# Side-chain swaps in an antibody against a cytochrome c domain

The surface this antibody covers is a stretch of strands and loops with two adjacent phenylalanines and an arginine, flanked by a charged helix and a loop that presents a leucine and a proline. It belongs to a cytochrome c domain-containing protein from Xanthomonas hyacinthi. All structures and outcomes here come from computed predictions of the interface, not from measurements.

Target sequence: MPRPSGSALVQRGYDVFQYNCAACHGRGDGGRDFFSGQINPRKPGTEALYARSKGAVPALLEERTDLPPEVIAYFVRNGISLMPAFRKTEVSDEDLQALSAYLTRNNK

Starting antibody Fv: VH: QVQLQESGPGLVKPSETLSLTCAVSGYSVIIFKQLGWIRQPPGKGLEWIGSIYGGESTEYNPSLKSRVTISVDTSKNQFSLKLSSVTAADTAVYYCAGQPYDDYDSANWGQGTLVTVSS VL: QSVLTQPPSVSAAPGQKVTISCSGSSSNIGSKVVSWYQQLPGTAPKLLIYDNSKRPSGIPDRFSGSKSGTSATLGITGLQTGDEADYYCGTMDNNDVIVFGGGTKLEIK

The predicted pose of the binder on its target:
Amino acid sequence: MPRPSGSALVQRGYDVFQYNCAACHGRGDGGRDFFSGQINPRKPGTEALYARSKGAVPALLEERTDLPPEVIAYFVRNGISLMPAFRKTEVSDEDLQALSAYLTRNNK
Amino acid sequence: QVQLQESGPGLVKPSETLSLTCAVSGYSVIIFKQLGWIRQPPGKGLEWIGSIYGGESTEYNPSLKSRVTISVDTSKNQFSLKLSSVTAADTAVYYCAGQPYDDYDSANWGQGTLVTVSS
Amino acid sequence: QSVLTQPPSVSAAPGQKVTISCSGSSSNIGSKVVSWYQQLPGTAPKLLIYDNSKRPSGIPDRFSGSKSGTSATLGITGLQTGDEADYYCGTMDNNDVIVFGGGTKLEIK
């Protein structure tokens, strides 16, 4: 996703997302499927969210307009399946606040 | 180097559940975007069993789908295969495999383990 | 038996070339990319060709792949005794099922 306009906090959140999250939750395909040889249409985190939501909401985190900050914080700190839990030494509380500001920037 | 190693009983009785684990060494299992299982009956060809992508999106061979579960245990750095209600037709060499996030064109294979289904 | 059809065996002398065919349908090879795998005796399969014609790092250019219509072909030139193996084509069908050919045994005589 292109860098958004917004506050310094939103700008920091974009950088946190790109560094820690975008490889799995960013836009674009997921590369080649080792078993089939085909291109996975989504990155692995986006695909996991697609599978969970069954299309009820956008699978791309950056396109969501309904993410509660407490839900973002929960999954960053606890992980799920192959999504790691991020410790404070990896994503600080300040980075998490910035990340939440970025991911909630278009909340309705 | 990342290494994958299958383990489990080499002999399983008919109607029971075949249960295998694939231990990942050298790196954490979280480096894999995709994990899965393939089998090969002795003297025969390859058969895809199933895979898990991003830890949530499972796909199984329809011929096995009602009997198969693939799961990941990050705390043990392993992933597993369970195949229920086995028959002699499930006798095969079982391979685990994983595709890392940063390796677009190759995968890491286990060495394979023979499972025989026999009374 | 196999959704993808391969000859059971092929043979050739060292230094020669061989092709191995893989025949499918519009619902698999006709709409999806093809991979090829080498399985040396007693070992796990190894990817030789992906995306119809591309080689992974470390695979020499004497291995080649192509696809036309609903068929794919693996070419091997400059045959060496170490090429004696089973060769499998693989692809995905339109229902996201991964399918393999029955395998072709290459004998070096």

Antibody residues are marked heavy or light and numbered sequentially along each chain. Each variant is made from, and compared with, the parent sequence, meaning the best design so far.

## 1. Heavy Ala97→Pro

Is heavy Ala97→Pro expected to enhance affinity or reduce it?

Result: It is expected to reduce it greatly. The alanine, at the base of CDR-H3, rests against target Phe35, whereas the variant cannot be placed reliably on the target. Proline restricts the backbone and lacks an amide hydrogen, so it may distort the strand that supports this ring. Alanine stays.

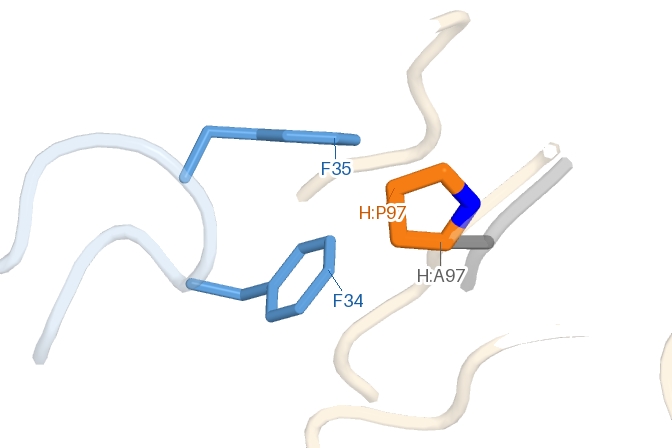
Heavy Ala97→Pro near target Phe34 and Phe35, with the old side chain gray, the new one orange and target residues blue. These views use one predicted model apiece and draw its polar contacts as dashes; the text goes by what most predictions agree on, which may be fewer bonds.

## 2. Light Ile98→Val

Were the antibody to carry light Ile98→Val, how would it fare against the target?

Result: Likely better than the parent sequence. Both side chains sit in CDR-L3 against target Phe35 and Ser36. Valine keeps the branched, nonpolar character with one carbon fewer and may fit more easily, though the unchanged contacts do not explain the gain. The swap is carried forward.

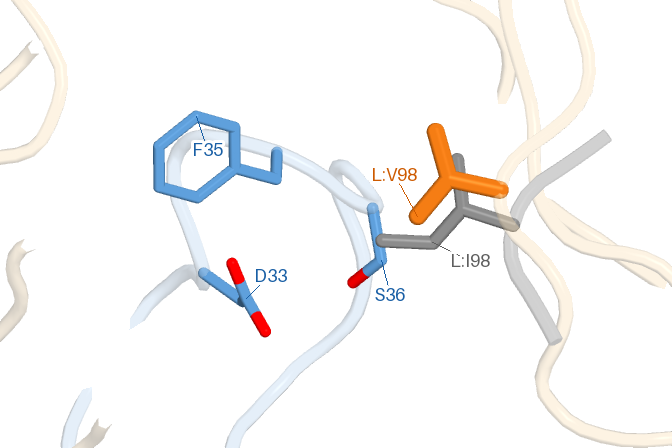
Light Ile98→Val beside target Asp33, Phe35 and Ser36.

## 3. Heavy Tyr53→Gln

Does heavy Tyr53→Gln favour binding or disfavour it?

Result: It is predicted to disfavour it strongly. This CDR-H2 tyrosine lies against target Asn40, Lys43, Pro44 and Glu47 and hydrogen bonds to the backbone of target Arg42. With glutamine, no dependable binding mode emerges. An amide can still form hydrogen bonds, but it probably cannot replace the broad, rigid ring. Tyrosine stays.

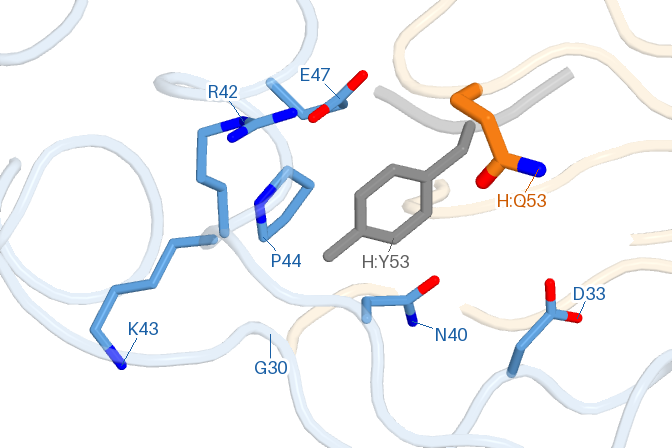
Heavy Tyr53→Gln among target Asn40, Arg42, Lys43, Pro44 and Glu47.

## 4. Heavy Tyr53→Asp and heavy Gly54→Tyr

Which way does affinity move with heavy Tyr53→Asp and heavy Gly54→Tyr together?

Result: Predicted affinity moves sharply downward, and the variant's placement is uncertain. Aspartate removes the ring and brings a negative charge to a site near target Glu47. The new tyrosine adds bulk where glycine only grazes target Pro44, Ala48 and Leu82. Either swap could be responsible, and neither is kept.

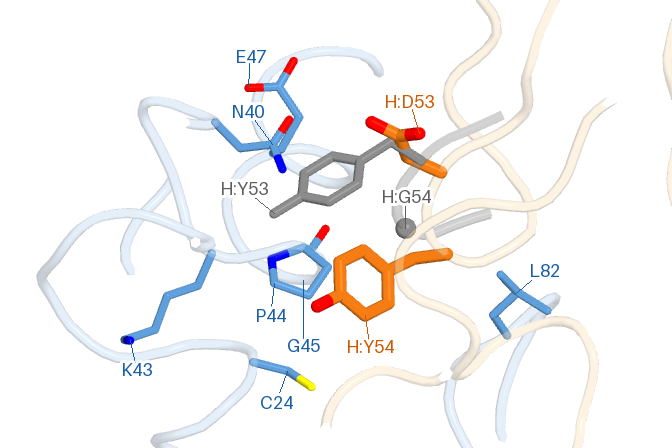
Heavy Tyr53→Asp and heavy Gly54→Tyr near target Asn40, Lys43, Pro44, Glu47 and Leu82.

## 5. Heavy Ile30→Thr

How would you characterise the impact of heavy Ile30→Thr on the bound state?

Result: The modelled bound state is stabilised. In CDR-H1, threonine meets target Leu82 and Pro84 just as isoleucine does. A smaller, more polar side chain may suit a partly exposed site, but the contacts themselves offer no reason. Threonine joins the parent sequence.

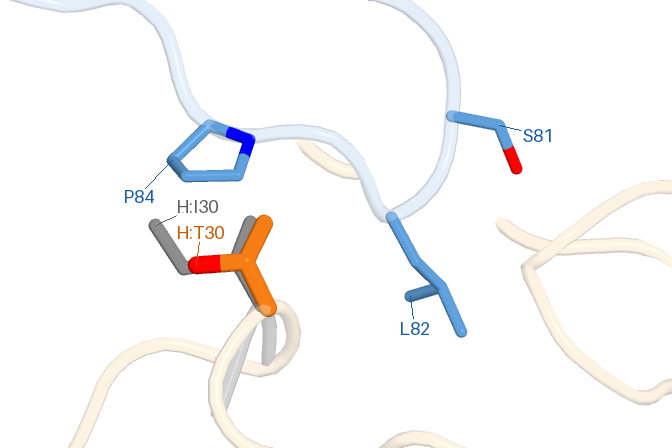
Heavy Ile30→Thr beside target Ser81, Leu82 and Pro84.

## 6. Heavy Val29→Ile

What is the likely effect of heavy Val29→Ile?

Result: A predicted gain in binding. This CDR-H1 position keeps its contact with target Leu82, and the extra carbon may fill the space beside that leucine better. Nearby, framework residue heavy Thr74 goes from leaning on target Ser81 to hydrogen bonding with its backbone, which could also contribute. Isoleucine is carried forward.

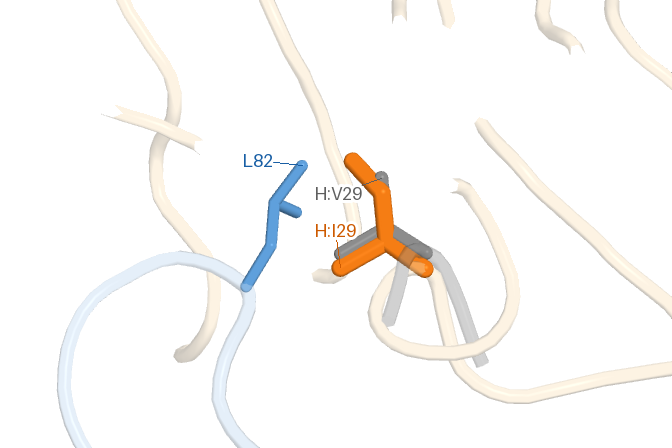
Heavy Val29→Ile next to target Leu82.

## 7. Heavy Gly36→Val and light Asp51→Gln

Are heavy Gly36→Val and light Asp51→Gln together expected to enhance affinity or reduce it?

Result: They are expected to enhance it. At the end of CDR-H1, valine presses against target Phe35, which glycine scarcely reaches, while heavy Gln34, Trp48 and Ser51 lose contact with that ring. In CDR-L2, glutamine gives up aspartate's packing and salt bridge with target Arg32 and only brushes target Ile39.

The arginine finds other partners, forming a salt bridge with heavy Asp105 and a hydrogen bond with the backbone of heavy Tyr104. Heavy Lys33 also gains a hydrogen bond to target Asn40. This variant alone cannot divide the credit between the swaps, and both are kept.

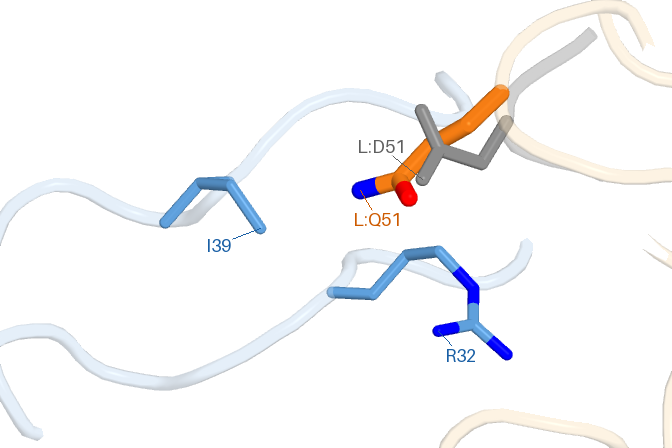
Light Asp51→Gln with target Arg32 and Ile39.

## 8. Heavy Val36→Gly

Were the antibody to carry heavy Val36→Gly, how would it compare with the parent sequence?

Result: It would likely fare worse. Glycine again hardly reaches target Phe35. Heavy Trp48 and Ser51 return to the ring, but heavy Ala97 leaves it, and heavy Lys33 loses its bond to target Asn40. Because light Gln51 remains, this reversal isolates a benefit from valine, probably its direct nonpolar packing. Valine stays.

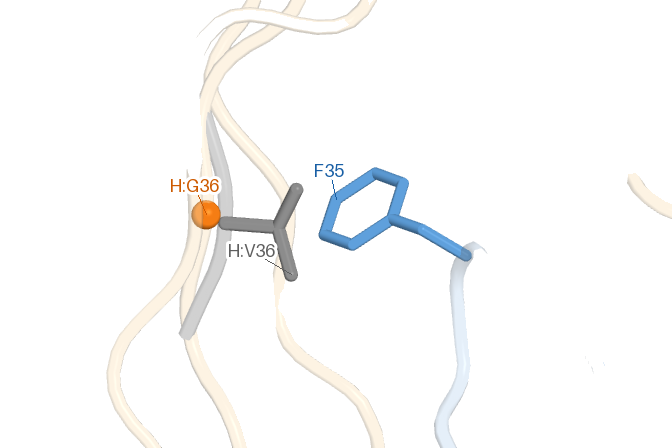
Heavy Val36→Gly next to target Phe35.

## 9. Heavy Gly54→Tyr and light Tyr50→Glu

Does combining heavy Gly54→Tyr with light Tyr50→Glu favour binding or disfavour it?

Result: The prediction is that it strongly disfavours it. Locally, both swaps look attractive. The CDR-H2 tyrosine reaches target Cys24, Pro44, Gly45, Leu82 and Met83 and hydrogen bonds to target His25, while the framework glutamate replaces packing against target Arg32 with a salt bridge.

However, the antibody shifts, separating heavy Ile29 from target Leu82 and heavy Tyr53 from target Asn40. The new contacts seem to come at the cost of the overall fit. Neither swap can be blamed alone, and both are dropped.

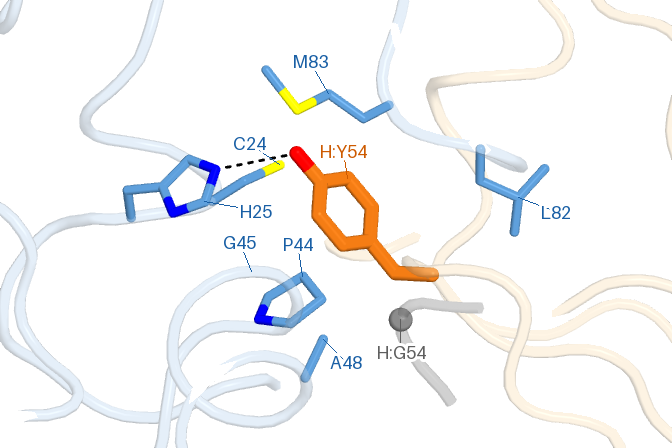
Heavy Gly54→Tyr among target Cys24, His25, Pro44, Gly45, Leu82 and Met83.

## 10. Heavy Leu35→Tyr

In which direction does affinity move with heavy Leu35→Tyr?

Result: Steeply downward, according to the prediction. Either side chain touches target Leu82 from CDR-H1, but tyrosine changes that residue's other partners: heavy Val72 and Thr74 gain contact and heavy Ile29 loses it. The backbone of heavy Gly55 also loses its hydrogen bond to target Ser81. The larger ring plausibly crowds this corner, and leucine stays.

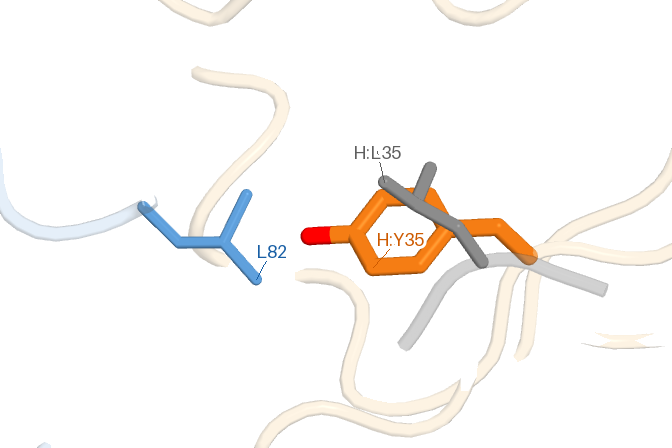
Heavy Leu35→Tyr beside target Leu82.

## 11. Heavy Tyr101→Phe

What impact does heavy Tyr101→Phe have on the bound state?

Result: Its computed stability is essentially unaltered. The CDR-H3 tyrosine touches target Cys24 and Pro44, whereas phenylalanine, lacking the hydroxyl, makes no lasting contact with the target. Those contacts therefore seem to contribute little. The parent sequence keeps tyrosine.

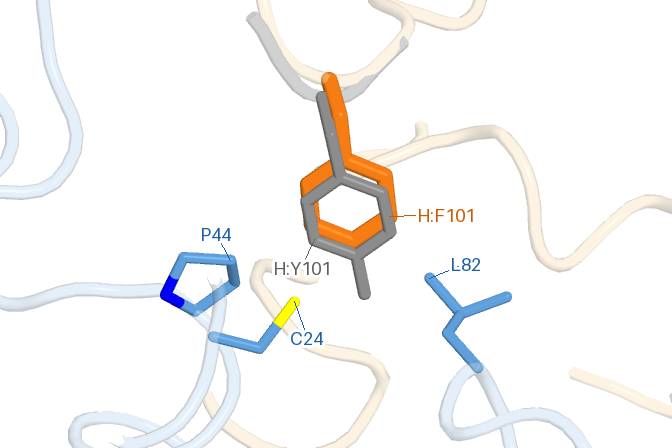
Heavy Tyr101→Phe with target Cys24, Pro44 and Leu82.

## 12. Heavy Phe32→Tyr

What effect is heavy Phe32→Tyr likely to have?

Result: No real change in predicted binding. Both rings only skim target Leu82 from CDR-H1, and the added hydroxyl finds no partner on the target. This fits a position at the margin of the interface. The swap is not adopted.

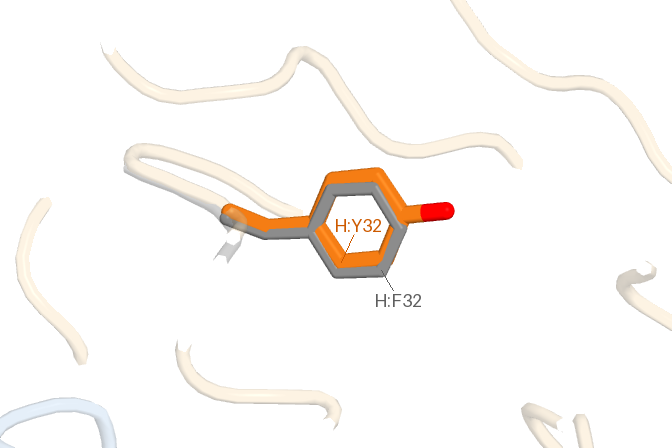
Heavy Phe32→Tyr, with no target residue close enough to be drawn.

## 13. Heavy Gly54→Leu

Should heavy Gly54→Leu be expected to enhance affinity or reduce it?

Result: A large reduction is expected. Leucine packs against target Pro44 and Leu82, but the antibody moves, and again heavy Ile29 loses target Leu82 while heavy Tyr53 loses target Asn40. This time there is no second swap. Together with the variants carrying tyrosine here, this suggests that the site has no room for a bulky side chain. Glycine stays.

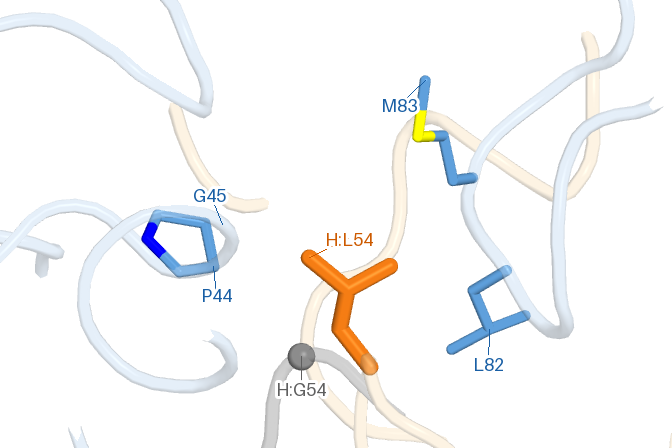
Heavy Gly54→Leu among target Pro44, Gly45, Leu82 and Met83.

## 14. Light Lys32→Gln

If the antibody carried light Lys32→Gln, how would it fare against the target?

Result: Likely far worse than the parent sequence. The CDR-L1 lysine rests against target Gln38, while its replacement holds no consistent contact. The antibody settles differently, with heavy Lys33 losing its hydrogen bonds to target Gly30 and Asn40, and heavy Thr30 leaving target Pro84. Lysine's long chain may help set the orientation, though its own contact hardly explains so large a loss. Lysine stays.

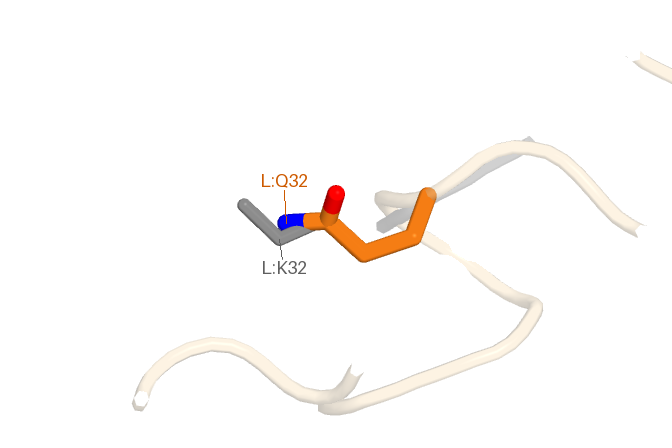
Light Lys32→Gln, with no target residue near enough to appear.

## 15. Heavy Ile29→Glu

Is binding favoured or disfavoured by heavy Ile29→Glu?

Result: It is strongly disfavoured in the model. Packing against target Leu82 gives way to a carboxylate near the like-charged target Glu90. Neighbouring heavy Thr30 also loses target Leu82 and Pro84. Lost nonpolar contact and charge repulsion probably both count at a site that accommodates valine and isoleucine. Isoleucine stays.

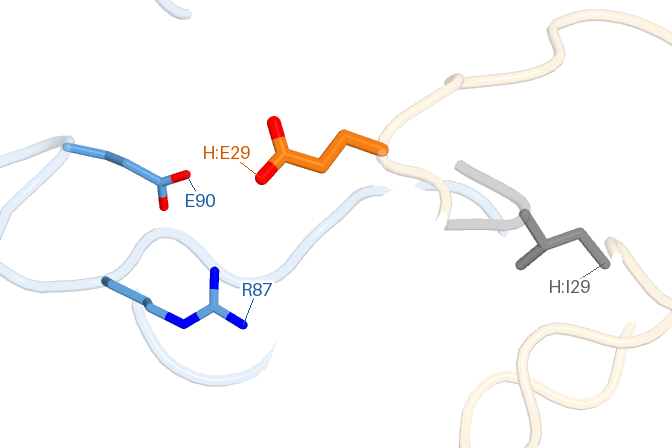
Heavy Ile29→Glu near target Arg87 and Glu90.

## 16. Heavy Tyr104→Asp

Where does affinity go with heavy Tyr104→Asp?

Result: Predicted affinity stays about where it is. In CDR-H3, aspartate keeps the packing against target Gly31 and Arg32 and the hydrogen bond from its own backbone to that arginine. It adds a bond to the arginine's backbone, while heavy Lys33 loses target Asn40 and heavy Tyr101 loses target Cys24 and Pro44. These changes may cancel, or the backbone may matter more here than the side chain. Tyrosine is retained.

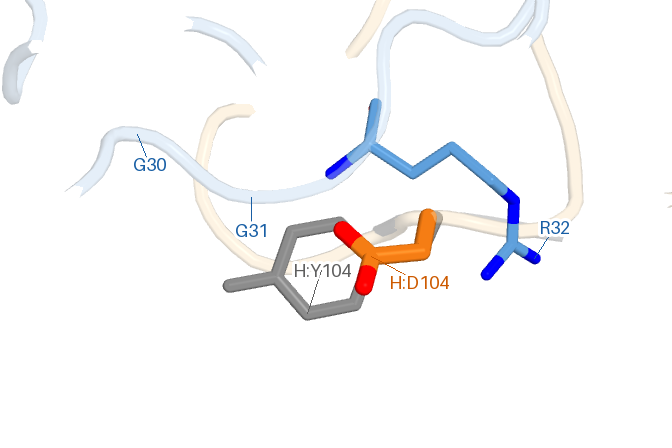
Heavy Tyr104→Asp beside target Gly30, Gly31 and Arg32.

## 17. Heavy Lys33→Arg

How would you describe the impact of heavy Lys33→Arg on the bound state?

Result: The modelled bound state is greatly destabilised. This CDR-H1 lysine hydrogen bonds to target Asn40 and the backbones of target Gly30 and Arg32, and lies against target Pro44. Arginine instead packs against target Gly31 and Arg32 and forms a salt bridge with target Asp33.

The antibody shifts, and heavy Ile29, Thr30 and Leu35 lose contacts with the loop bearing target Leu82. Although the charge is conserved, the broad guanidinium group apparently cannot fit where lysine's compact amine does. Lysine stays.

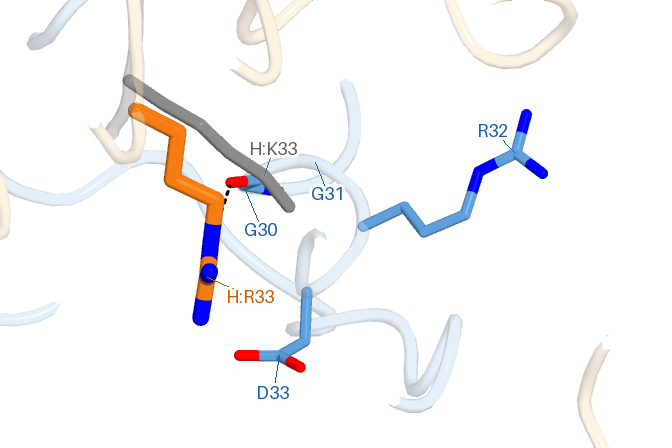
Heavy Lys33→Arg with target Gly30, Gly31, Arg32 and Asp33.

## 18. Heavy Asp105→Asn and light Tyr50→Arg

What is the likely effect of heavy Asp105→Asn together with light Tyr50→Arg?

Result: A large loss in predicted binding. In CDR-H3, neutral asparagine gives up the salt bridge to target Arg32 and only grazes target Phe34. The framework swap removes a ring from beside the same arginine and supplies a positive side chain with no stable target contact. Heavy Tyr104 also loses its backbone bond there, although light Gln51 gains some packing. The surroundings probably become less hospitable to a positive residue, but the swaps cannot be separated. Neither is kept.

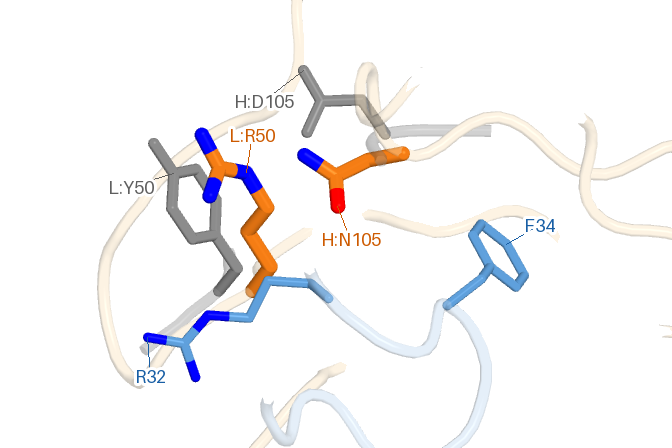
Heavy Asp105→Asn and light Tyr50→Arg near target Arg32 and Phe34.

## What the target wants from a binder

The best design is variant 7, which carries heavy Val29→Ile, Ile30→Thr and Gly36→Val with light Asp51→Gln and Ile98→Val. It is predicted to bind far better than the starting antibody, and its interface is modelled with confidence.

Final sequence: VH: QVQLQESGPGLVKPSETLSLTCAVSGYSITIFKQLVWIRQPPGKGLEWIGSIYGGESTEYNPSLKSRVTISVDTSKNQFSLKLSSVTAADTAVYYCAGQPYDDYDSANWGQGTLVTVSS VL: QSVLTQPPSVSAAPGQKVTISCSGSSSNIGSKVVSWYQQLPGTAPKLLIYQNSKRPSGIPDRFSGSKSGTSATLGITGLQTGDEADYYCGTMDNNDVVVFGGGTKLEIK

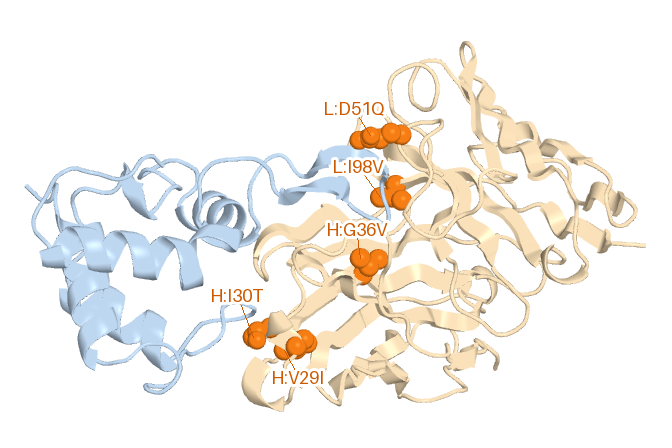
The whole final complex, with the target pale blue, the antibody pale orange and side chains that differ from the start as orange spheres.

The predictions favour a close, largely nonpolar enclosure for target Phe34 and Phe35, including heavy Val36, Ile38, Ala97, Ala107 and Trp109 and light Tyr37 and Leu47. Valine is preferred to glycine at heavy 36 and to isoleucine at nearby light 98. Around target Leu82 and Pro84, they favour moderately sized side chains: isoleucine at heavy 29, threonine at heavy 30 and leucine at heavy 35.

Near target Asn40 and Pro44, the preferred arrangement is a tyrosine ring at heavy 53, glycine at heavy 54 and a hydrogen-bonding lysine at heavy 33. Lysine is also favoured at light 32, against target Gln38. Target Arg32 appears well served by the negative charge of heavy Asp105 together with the ring of light Tyr50. Heavy 32, 101 and 104 tolerate the swaps tried.

The predictions argue against proline at heavy 97, negative charge at heavy 29, added bulk at heavy 35 or 54, and loss of the ring at heavy 53. Even a conserved charge or a new salt bridge, as with arginine at heavy 33, can be a poor trade when it moves the antibody off its existing contacts.